Designing an antibody Fv against HigB

The target is the mRNA interferase HigB from Planctomycetia: MNIISRPAILEAQRRHPRCRKWLEEWWRNARSAQWTSLEDVRRTYPSADQVNKFLIFDAPEAKRLIVGIRYSRETPYRGGTLFVKEFLTHSDYVRGNWKKG

The starting Fv, numbered sequentially along each chain, is: VH: DVQLQESGPSLVKPSQTLSLTCSVTGDSYEYGPFSWIRKFPGNRLEYMGYVFFESTGYYNPSLKSRISITRDTSKNQYYLDLNSVTTEDTATYYCANNGTAYWGQGTLVTVSA VL: DIVLTQSPATLSVTPGNSVSLSCRASQSVEDFLHWYQQKSHESPRLLIKFATTRLSGIPSRFSGSGSGTDFTLSINSVETEDFGMYFCQQDNSYPFTFGGGTKLEIK

Here is the predicted structure of the unmutated complex.
Amino acid sequence: MNIISRPAILEAQRRHPRCRKWLEEWWRNARSAQWTSLEDVRRTYPSADQVNKFLIFDAPEAKRLIVGIRYSRETPYRGGTLFVKEFLTHSDYVRGNWKKG
Amino acid sequence: DVQLQESGPSLVKPSQTLSLTCSVTGDSYEYGPFSWIRKFPGNRLEYMGYVFFESTGYYNPSLKSRISITRDTSKNQYYLDLNSVTTEDTATYYCANNGTAYWGQGTLVTVSA
Amino acid sequence: DIVLTQSPATLSVTPGNSVSLSCRASQSVEDFLHWYQQKSHESPRLLIKFATTRLSGIPSRFSGSGSGTDFTLSINSVETEDFGMYFCQQDNSYPFTFGGGTKLEIK
Repeated sequence: MNIISRPAILEAQRRHPRCRKWLEEWWRNARSAQWTSLEDVRRTYPSADQVNKFLIFDAPEAKRLIVGIRYSRETPYRGGTLFVKEFLTHSDYVRGNWKKG
Repeated sequence: DVQLQESGPSLVKPSQTLSLTCSVTGDSYEYGPFSWIRKFPGNRLEYMGYVFFESTGYYNPSLKSRISITRDTSKNQYYLDLNSVTTEDTATYYCANNGTAYWGQGTLVTVSA
Repeated sequence: DIVLTQSPATLSVTPGNSVSLSCRASQSVEDFLHWYQQKSHESPRLLIKFATTRLSGIPSRFSGSGSGTDFTLSINSVETEDFGMYFCQQDNSYPFTFGGGTKLEIK
């Protein structure tokens, strides 16, 4: 997958140092993946969910990684594109503001 | 396909605010990064910044507080405002989408008294 | 700021021959280096993402290599439509920067 952007993941790591290893692993797995559906995503991340245009990944420390998804047939990028939106606490995730936009 | 088109004034006076609009047509892409890039005379490119999901993702520090990138999702438009321009801001301005995979045609803006 | 130095500034080539364009970063950008083409009176076109990944619809004669500080765009058997400017760009570190470009022109 093409991932936009590396600085967004680095900023999440800076704000949440205990999630750094998981975020690097997520980046590596997502970069090498060619996900065509939520079923493909769930082969690597069984707890992943999709709400409209967003994938939700469960991270350590009750965090959620919210990414926009365009599967490979919708973009010139081989393997599709992921758009890193937010790295949320549990409380912010439950509030649901991330669904906007 | 996504199509982008820049619009705005071709001439701006020094000390004024440069305001440009990028109109997005085709397959609308509301949550992708919307970027502004400019090309100076002499073929130098500068990445000005991008906005991401209604929030600013990044502004180039060389532009500091002079730059604002905003969007209106109801109109499929996003905007560049560059305050306090000088002749050094004369450039061709491009809007771009989806991590710079889709570019507008560019619009030449001249800053001159 | 990461400076990207492209060389040569101008490269003259006869169609059918192969060329290599260089981009050197002042410090490591890992593989966060991207290649663009801009023909006269056209907008930039993204060719290669992450040093080596060709975008869909880009001819296979274009290939990218390198990591860290030294990067190469190779064009195998240059065609007449390939003439124009080529830029590298990094998004590893703020501010994002472009190289000065290489002009590919007919010999």

All structures and binding outcomes here are computed rather than measured.

The first candidate carries VH Phe52→Leu in CDR-H2 and VL Leu55→Glu in CDR-L2. Against the starting design, our parent sequence, the predicted binding advantage goes to the parent. VH Phe52 normally rests on target Phe83 and Val84, and VL Leu55 on target Pro76 and Tyr77. The candidate has no reliable pose, but losing an aromatic ring and putting charge against a nonpolar surface are both plausible costs.

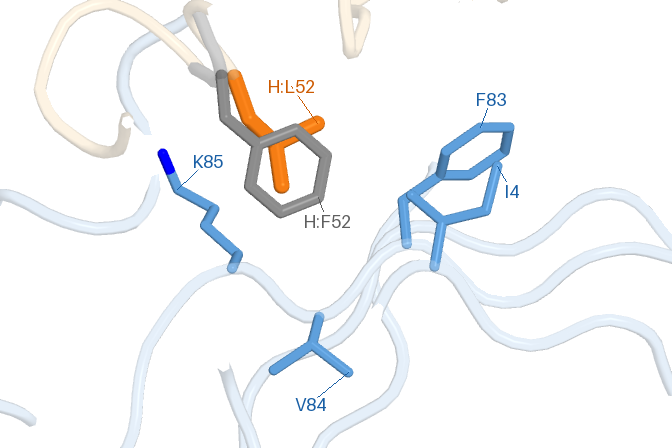
VH Phe52→Leu near target Phe83 and Val84, with the old side chain gray, the new one orange and target residues blue. These views use one predicted model apiece and draw its polar contacts as dashes; the discussion ignores those that don't recur across predictions.

Once VL Lys49→Val, Ser56→Asp and Tyr94→Val are introduced, binding is expected to decrease relative to the parent. Framework Lys49 lies against target Tyr77, Ser56 in CDR-L2 grazes target Pro76, and Tyr94 in CDR-L3 covers target Pro7. The short valines may not reach these partners, though without a dependable pose we cannot say.

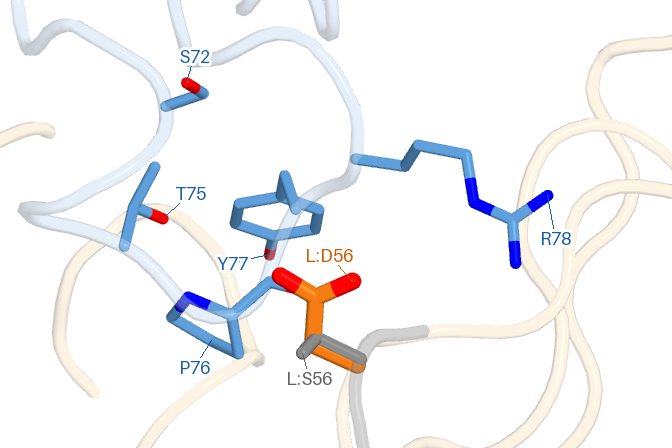
VL Ser56→Asp, overlaid on the parent's pose, near target Pro76 and Tyr77.

VH Phe53→His with VL Leu55→Gln appears, in the prediction, to impair binding. The parent's VH Phe53, in CDR-H2, contacts target Phe54, Phe83 and Lys85. Both replacements add polarity at largely nonpolar contacts, but this complex cannot be modelled with confidence either.

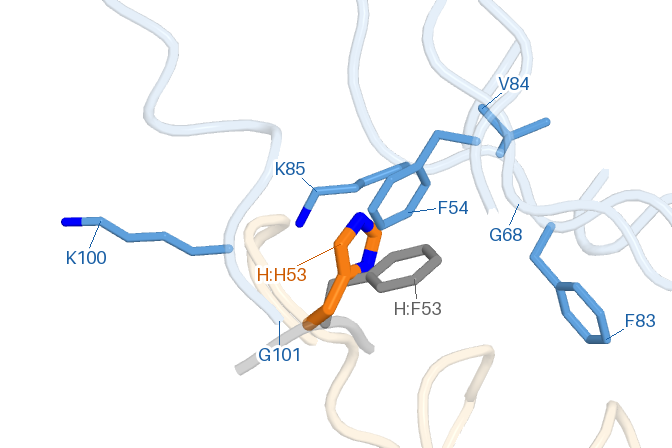
VH Phe53→His, overlaid on the parent's pose, near target Phe54, Phe83 and Lys85.

At the same positions, VH Phe53→Trp with VL Leu55→Trp is predicted to be affinity-reducing. Tryptophan offers more nonpolar surface but needs more room, which one or both sites may lack. Again no trustworthy pose emerges.

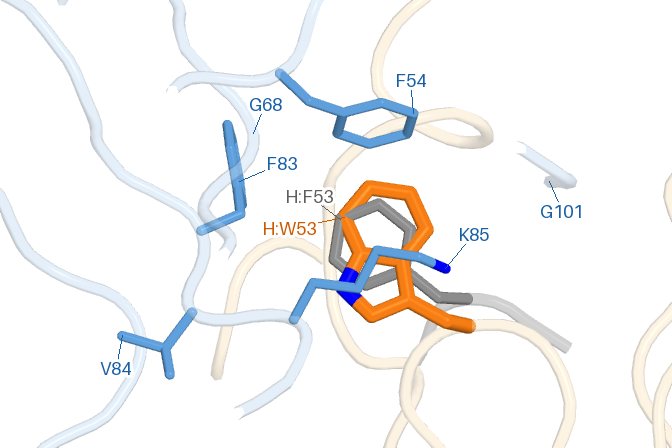
VH Phe53→Trp near target Phe54, Phe83 and Lys85.

For VL Phe32→Val in CDR-L1, the bottom line is greatly improved predicted binding. Phenylalanine contacts target Arg6 and Trp27, whereas valine keeps only Arg6, and the backbone hydrogen bond from VH Ser28 to target Arg70 disappears. These losses do not explain the gain; perhaps the smaller side chain lets the Fv settle more comfortably. This candidate becomes the parent sequence.

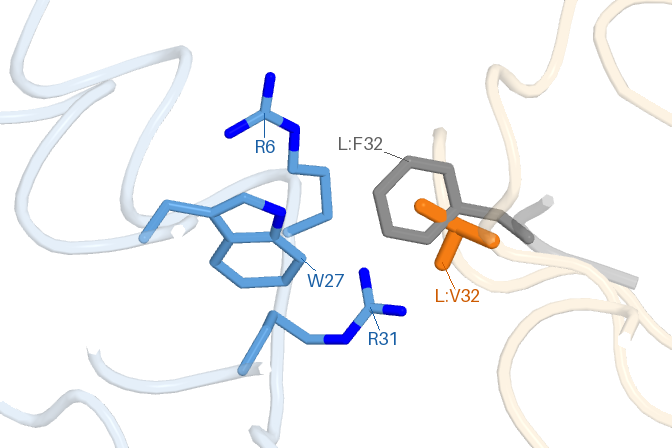
VL Phe32→Val near target Arg6, Trp27 and Arg31.

When VH Tyr50→Arg, Phe53→Ile and Gly99→Ala are set against the new parent, predicted binding favors the parent by a wide margin. There, Tyr50 in CDR-H2 leans on target Ile4, Phe53 now meets target Lys53, Phe54 and Gly101, and Gly99 in CDR-H3 brushes target Ile4 and Tyr77. Arginine beside the nonpolar Ile4 is one suspect, but the pose is uncertain and no mutation is isolated.

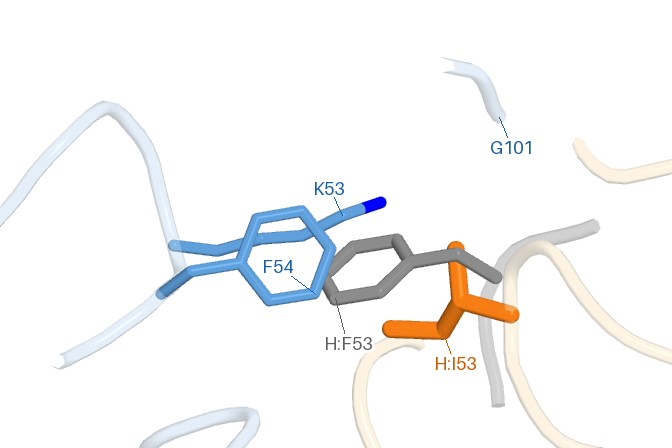
VH Phe53→Ile near target Lys53, Phe54 and Gly101.

With VH Phe53→Glu and VL Thr53→Ser, binding is expected to stay about level. The glutamate gives up target Phe54, keeps Gly101 and forms a salt bridge with Lys53, so charge pairing may compensate for lost packing. VL position 53, in CDR-L2, has no lasting target contact either way, while VL Leu55 loses touch with target Pro76. The parent is retained.

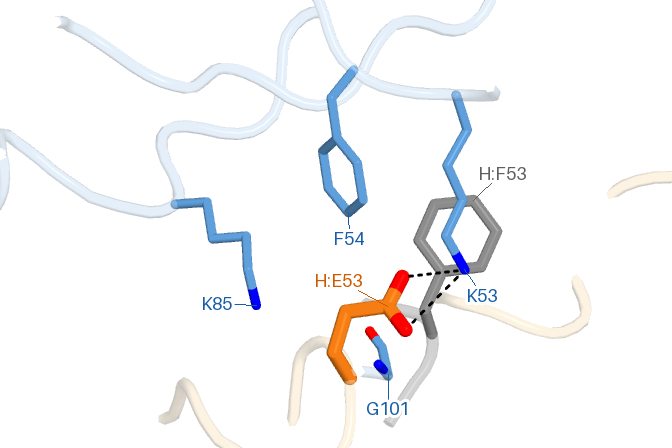
VH Phe53→Glu near target Lys53, Phe54 and Gly101.

VH Gly99→Asn with VL Arg54→Ser appears to improve modelled binding. Where glycine only skims the target, asparagine packs against Ile4 and makes a backbone hydrogen bond to Tyr77. Elsewhere, VH Gly32 gains a backbone hydrogen bond to target Arg70, VH Pro33 reaches target Thr81, and VH Phe52 takes over target Phe54 from VH Phe53. VL position 54, in CDR-L2, has no stable target contact before or after. Asn99 is thus the likelier contributor, although it is not tested alone. Both mutations enter the parent sequence.

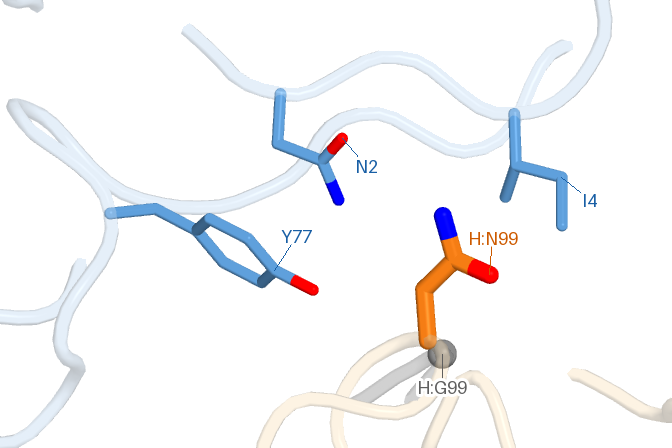
VH Gly99→Asn near target Asn2, Ile4 and Tyr77.

VL Glu30→Leu in CDR-L1 is classed by the prediction as affinity-reducing. Glutamate forms a salt bridge with target Arg6, which the uncharged leucine hardly reaches. VH Tyr29 picks up target Lys53, but VH Asn97 loses its hydrogen bond to target Arg70. Since this is a single mutation, we can reasonably infer that the negative charge is useful here.

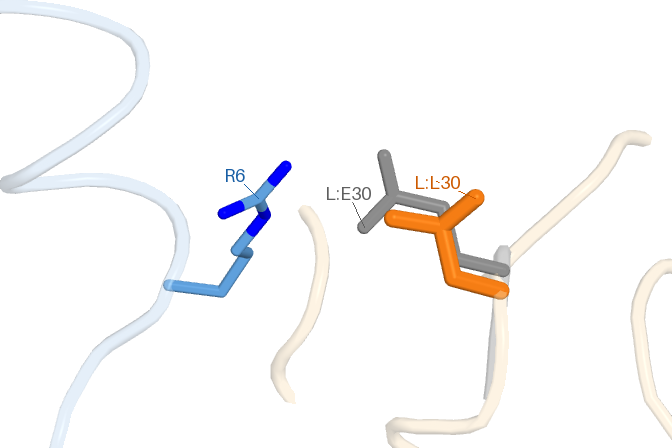
VL Glu30→Leu near target Arg6.

The upshot of VH Pro33→Ile in CDR-H1 with VL Leu55→Glu is poorer predicted binding. Isoleucine extends proline's contact with target Thr81 to Ile4 and Phe83, and VH Asp27 gains salt bridges to target Arg73 and Arg78. However, VL Glu55 no longer holds target Tyr77. Also lost are the hydrogen bonds from VH Gly32 to target Arg70 and VH Asn98 to target Thr75, and VH Ser55's packing on target Phe83. New contacts need not make up for those they displace.

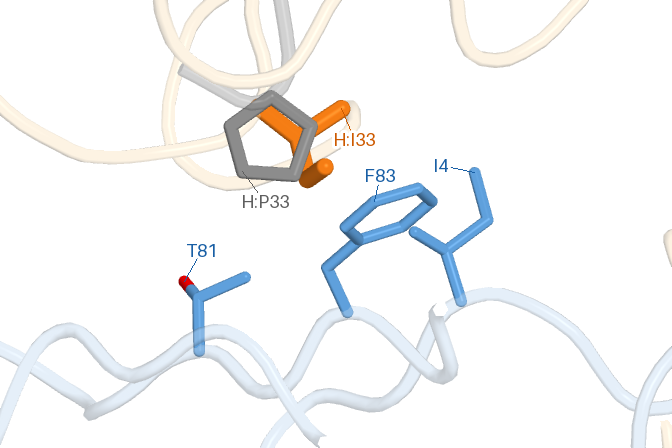
VH Pro33→Ile near target Ile4, Thr81 and Phe83.

Comparing VH Ser55→Gln plus VL Tyr94→Leu with the parent, the predicted advantage lies with the parent. Ser55, in CDR-H2, sits against target Phe83 and hydrogen-bonds to Lys85 and the backbone of Gly101. Tyr94 hydrogen-bonds to target Ser5 and covers Pro7. Neither replacement keeps a steady contact: glutamine may be too long, and leucine lacks both ring and hydroxyl. Packing shifts elsewhere, including a new contact between VL Lys49 and target Asn2, evidently do not compensate.

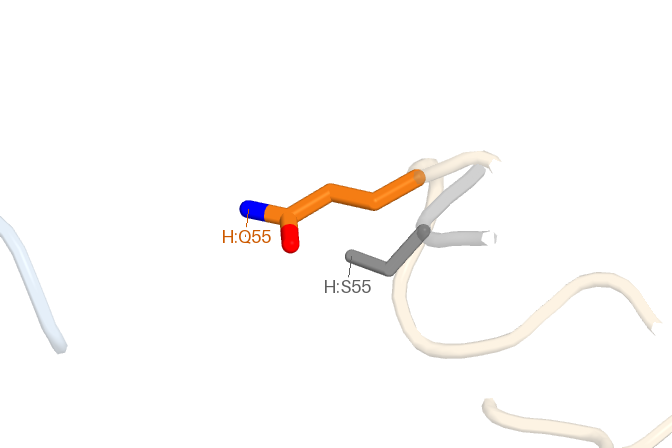
VH Ser55→Gln, with the old binder overlaid on the new pose and no target residue close enough to draw.

Once VH Tyr102→His in CDR-H3 and VL Phe96→Tyr in CDR-L3 are made, binding is expected to fall. Tyr102 lies against target Pro76, which the smaller histidine only grazes. Phe96 lightly touches target Ser5 and Pro7, and its replacement brushes only Ser5. The VH contacts with target Arg70 and Thr81 gained alongside Asn99 vanish, and target Phe54 passes back to VH Phe53. Weaker coverage of the prolines may contribute.

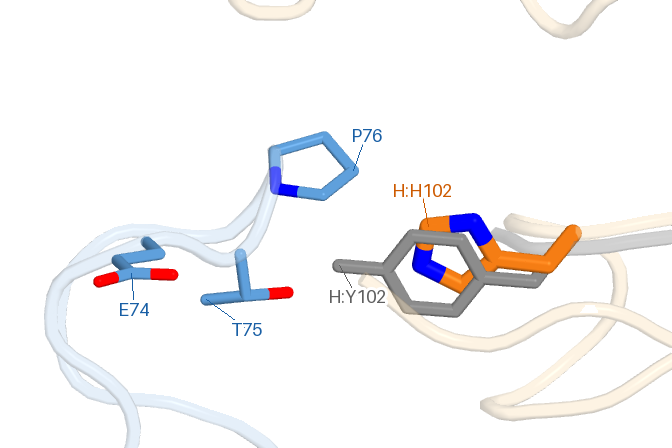
VH Tyr102→His near target Glu74, Thr75 and Pro76.

VL Leu55→Ile appears to leave predicted binding about unchanged. Isoleucine keeps target Tyr77 and adds Pro76, but neighboring VL Ser56 loses its backbone-to-backbone hydrogen bond with Pro76. The changes may cancel, and the parent keeps leucine.

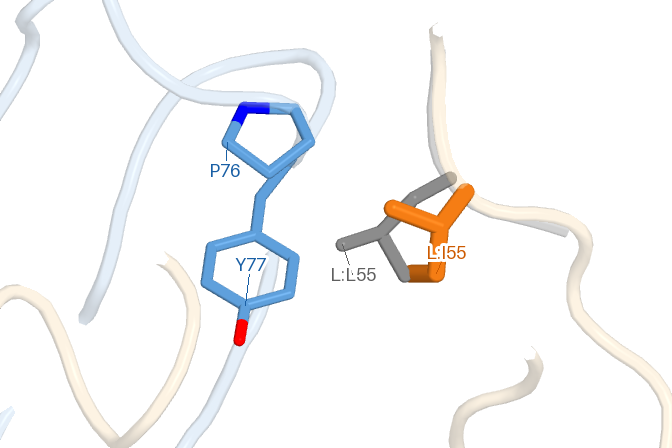
VL Leu55→Ile near target Pro76 and Tyr77.

VH Tyr102→Phe with VL Phe50→Leu and VL Tyr94→Trp is predicted to be strongly affinity-reducing. In the parent, VL Phe50 in CDR-L2 rests against target Trp27 and Arg31, both good partners for an aromatic ring. The candidate removes that ring, along with the hydroxyls of VH Tyr102 and VL Tyr94, the latter bonded to target Ser5. No convincing pose shows which loss matters.

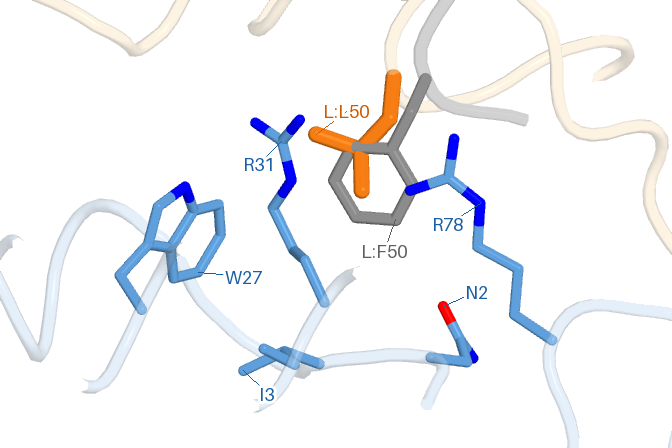
VL Phe50→Leu near target Trp27 and Arg31.

For VH Tyr31→Phe and Pro33→Leu in CDR-H1, together with VL Asn92→Tyr in CDR-L3, the net result is improved predicted binding. VH position 31 moves from target Lys53 to Arg70 and Ser72, and VH position 33 from target Thr81 to Ile4. The backbones of VH Glu30 and Phe31 now hydrogen-bond to target Arg70, replacing bonds from VH Gly32 and Asn97, while VH Ser55 loses its bond to target Gly101. VL Tyr92 packs against target Arg6 and Leu10, which asparagine only skims. Fuller nonpolar packing is a plausible reason, but the credit belongs to the set, and all three mutations are kept.

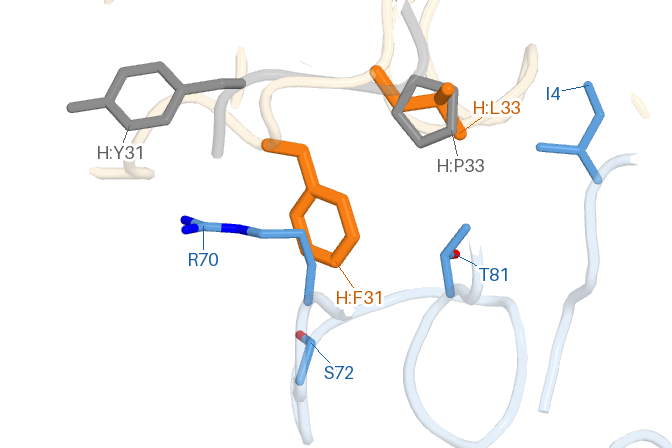
VH Tyr31→Phe and Pro33→Leu, with the old binder overlaid on the new pose, near target Ile4, Arg70, Ser72 and Thr81.

This candidate is the best overall, with a confidently modelled interface and predicted binding far better than at the start. It combines VH Phe31, Leu33 and Asn99 with VL Val32, Ser54 and Tyr92.

Its sequence is: VH: DVQLQESGPSLVKPSQTLSLTCSVTGDSYEFGLFSWIRKFPGNRLEYMGYVFFESTGYYNPSLKSRISITRDTSKNQYYLDLNSVTTEDTATYYCANNNTAYWGQGTLVTVSA VL: DIVLTQSPATLSVTPGNSVSLSCRASQSVEDVLHWYQQKSHESPRLLIKFATTSLSGIPSRFSGSGSGTDFTLSINSVETEDFGMYFCQQDYSYPFTFGGGTKLEIK

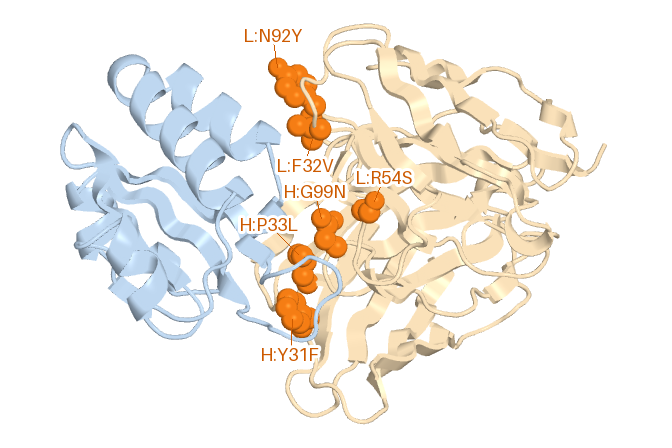
The final complex, with the target pale blue, the binder pale orange and side chains that differ from the start as orange spheres.

Along the target's helices, the predictions favor acidic partners for the arginines: VL Glu30 for Arg6 and VL Asp31 for Arg31, though only the former is tested. They prefer a compact valine to phenylalanine at VL position 32. Around it they favor aromatic rings, with VL Phe50 on target Trp27 and Arg31, VL Tyr92 on Arg6 and Leu10, and VL Tyr94 on Pro7.

On the target's strands, the favored design covers Ile4, Phe54 and Phe83 with VH Leu33, Tyr50 and Phe52, keeps a small serine at VH position 55, and offers CDR-H1 backbone to target Arg70. VH position 53, beside target Lys53, accepts phenylalanine or glutamate. At the target loop from Thr75 to Tyr77, the predictions favor hydrogen bonds from VH Asn98 and Asn99, tyrosine at VH position 102, and leucine or isoleucine at VL position 55.

The clearest things to avoid are bulk at VL position 32 and loss of the charge at VL position 30. The predictions also disfavor polar or oversized residues at VL position 55 and replacement of VL Tyr94, although that evidence comes only from combined mutations.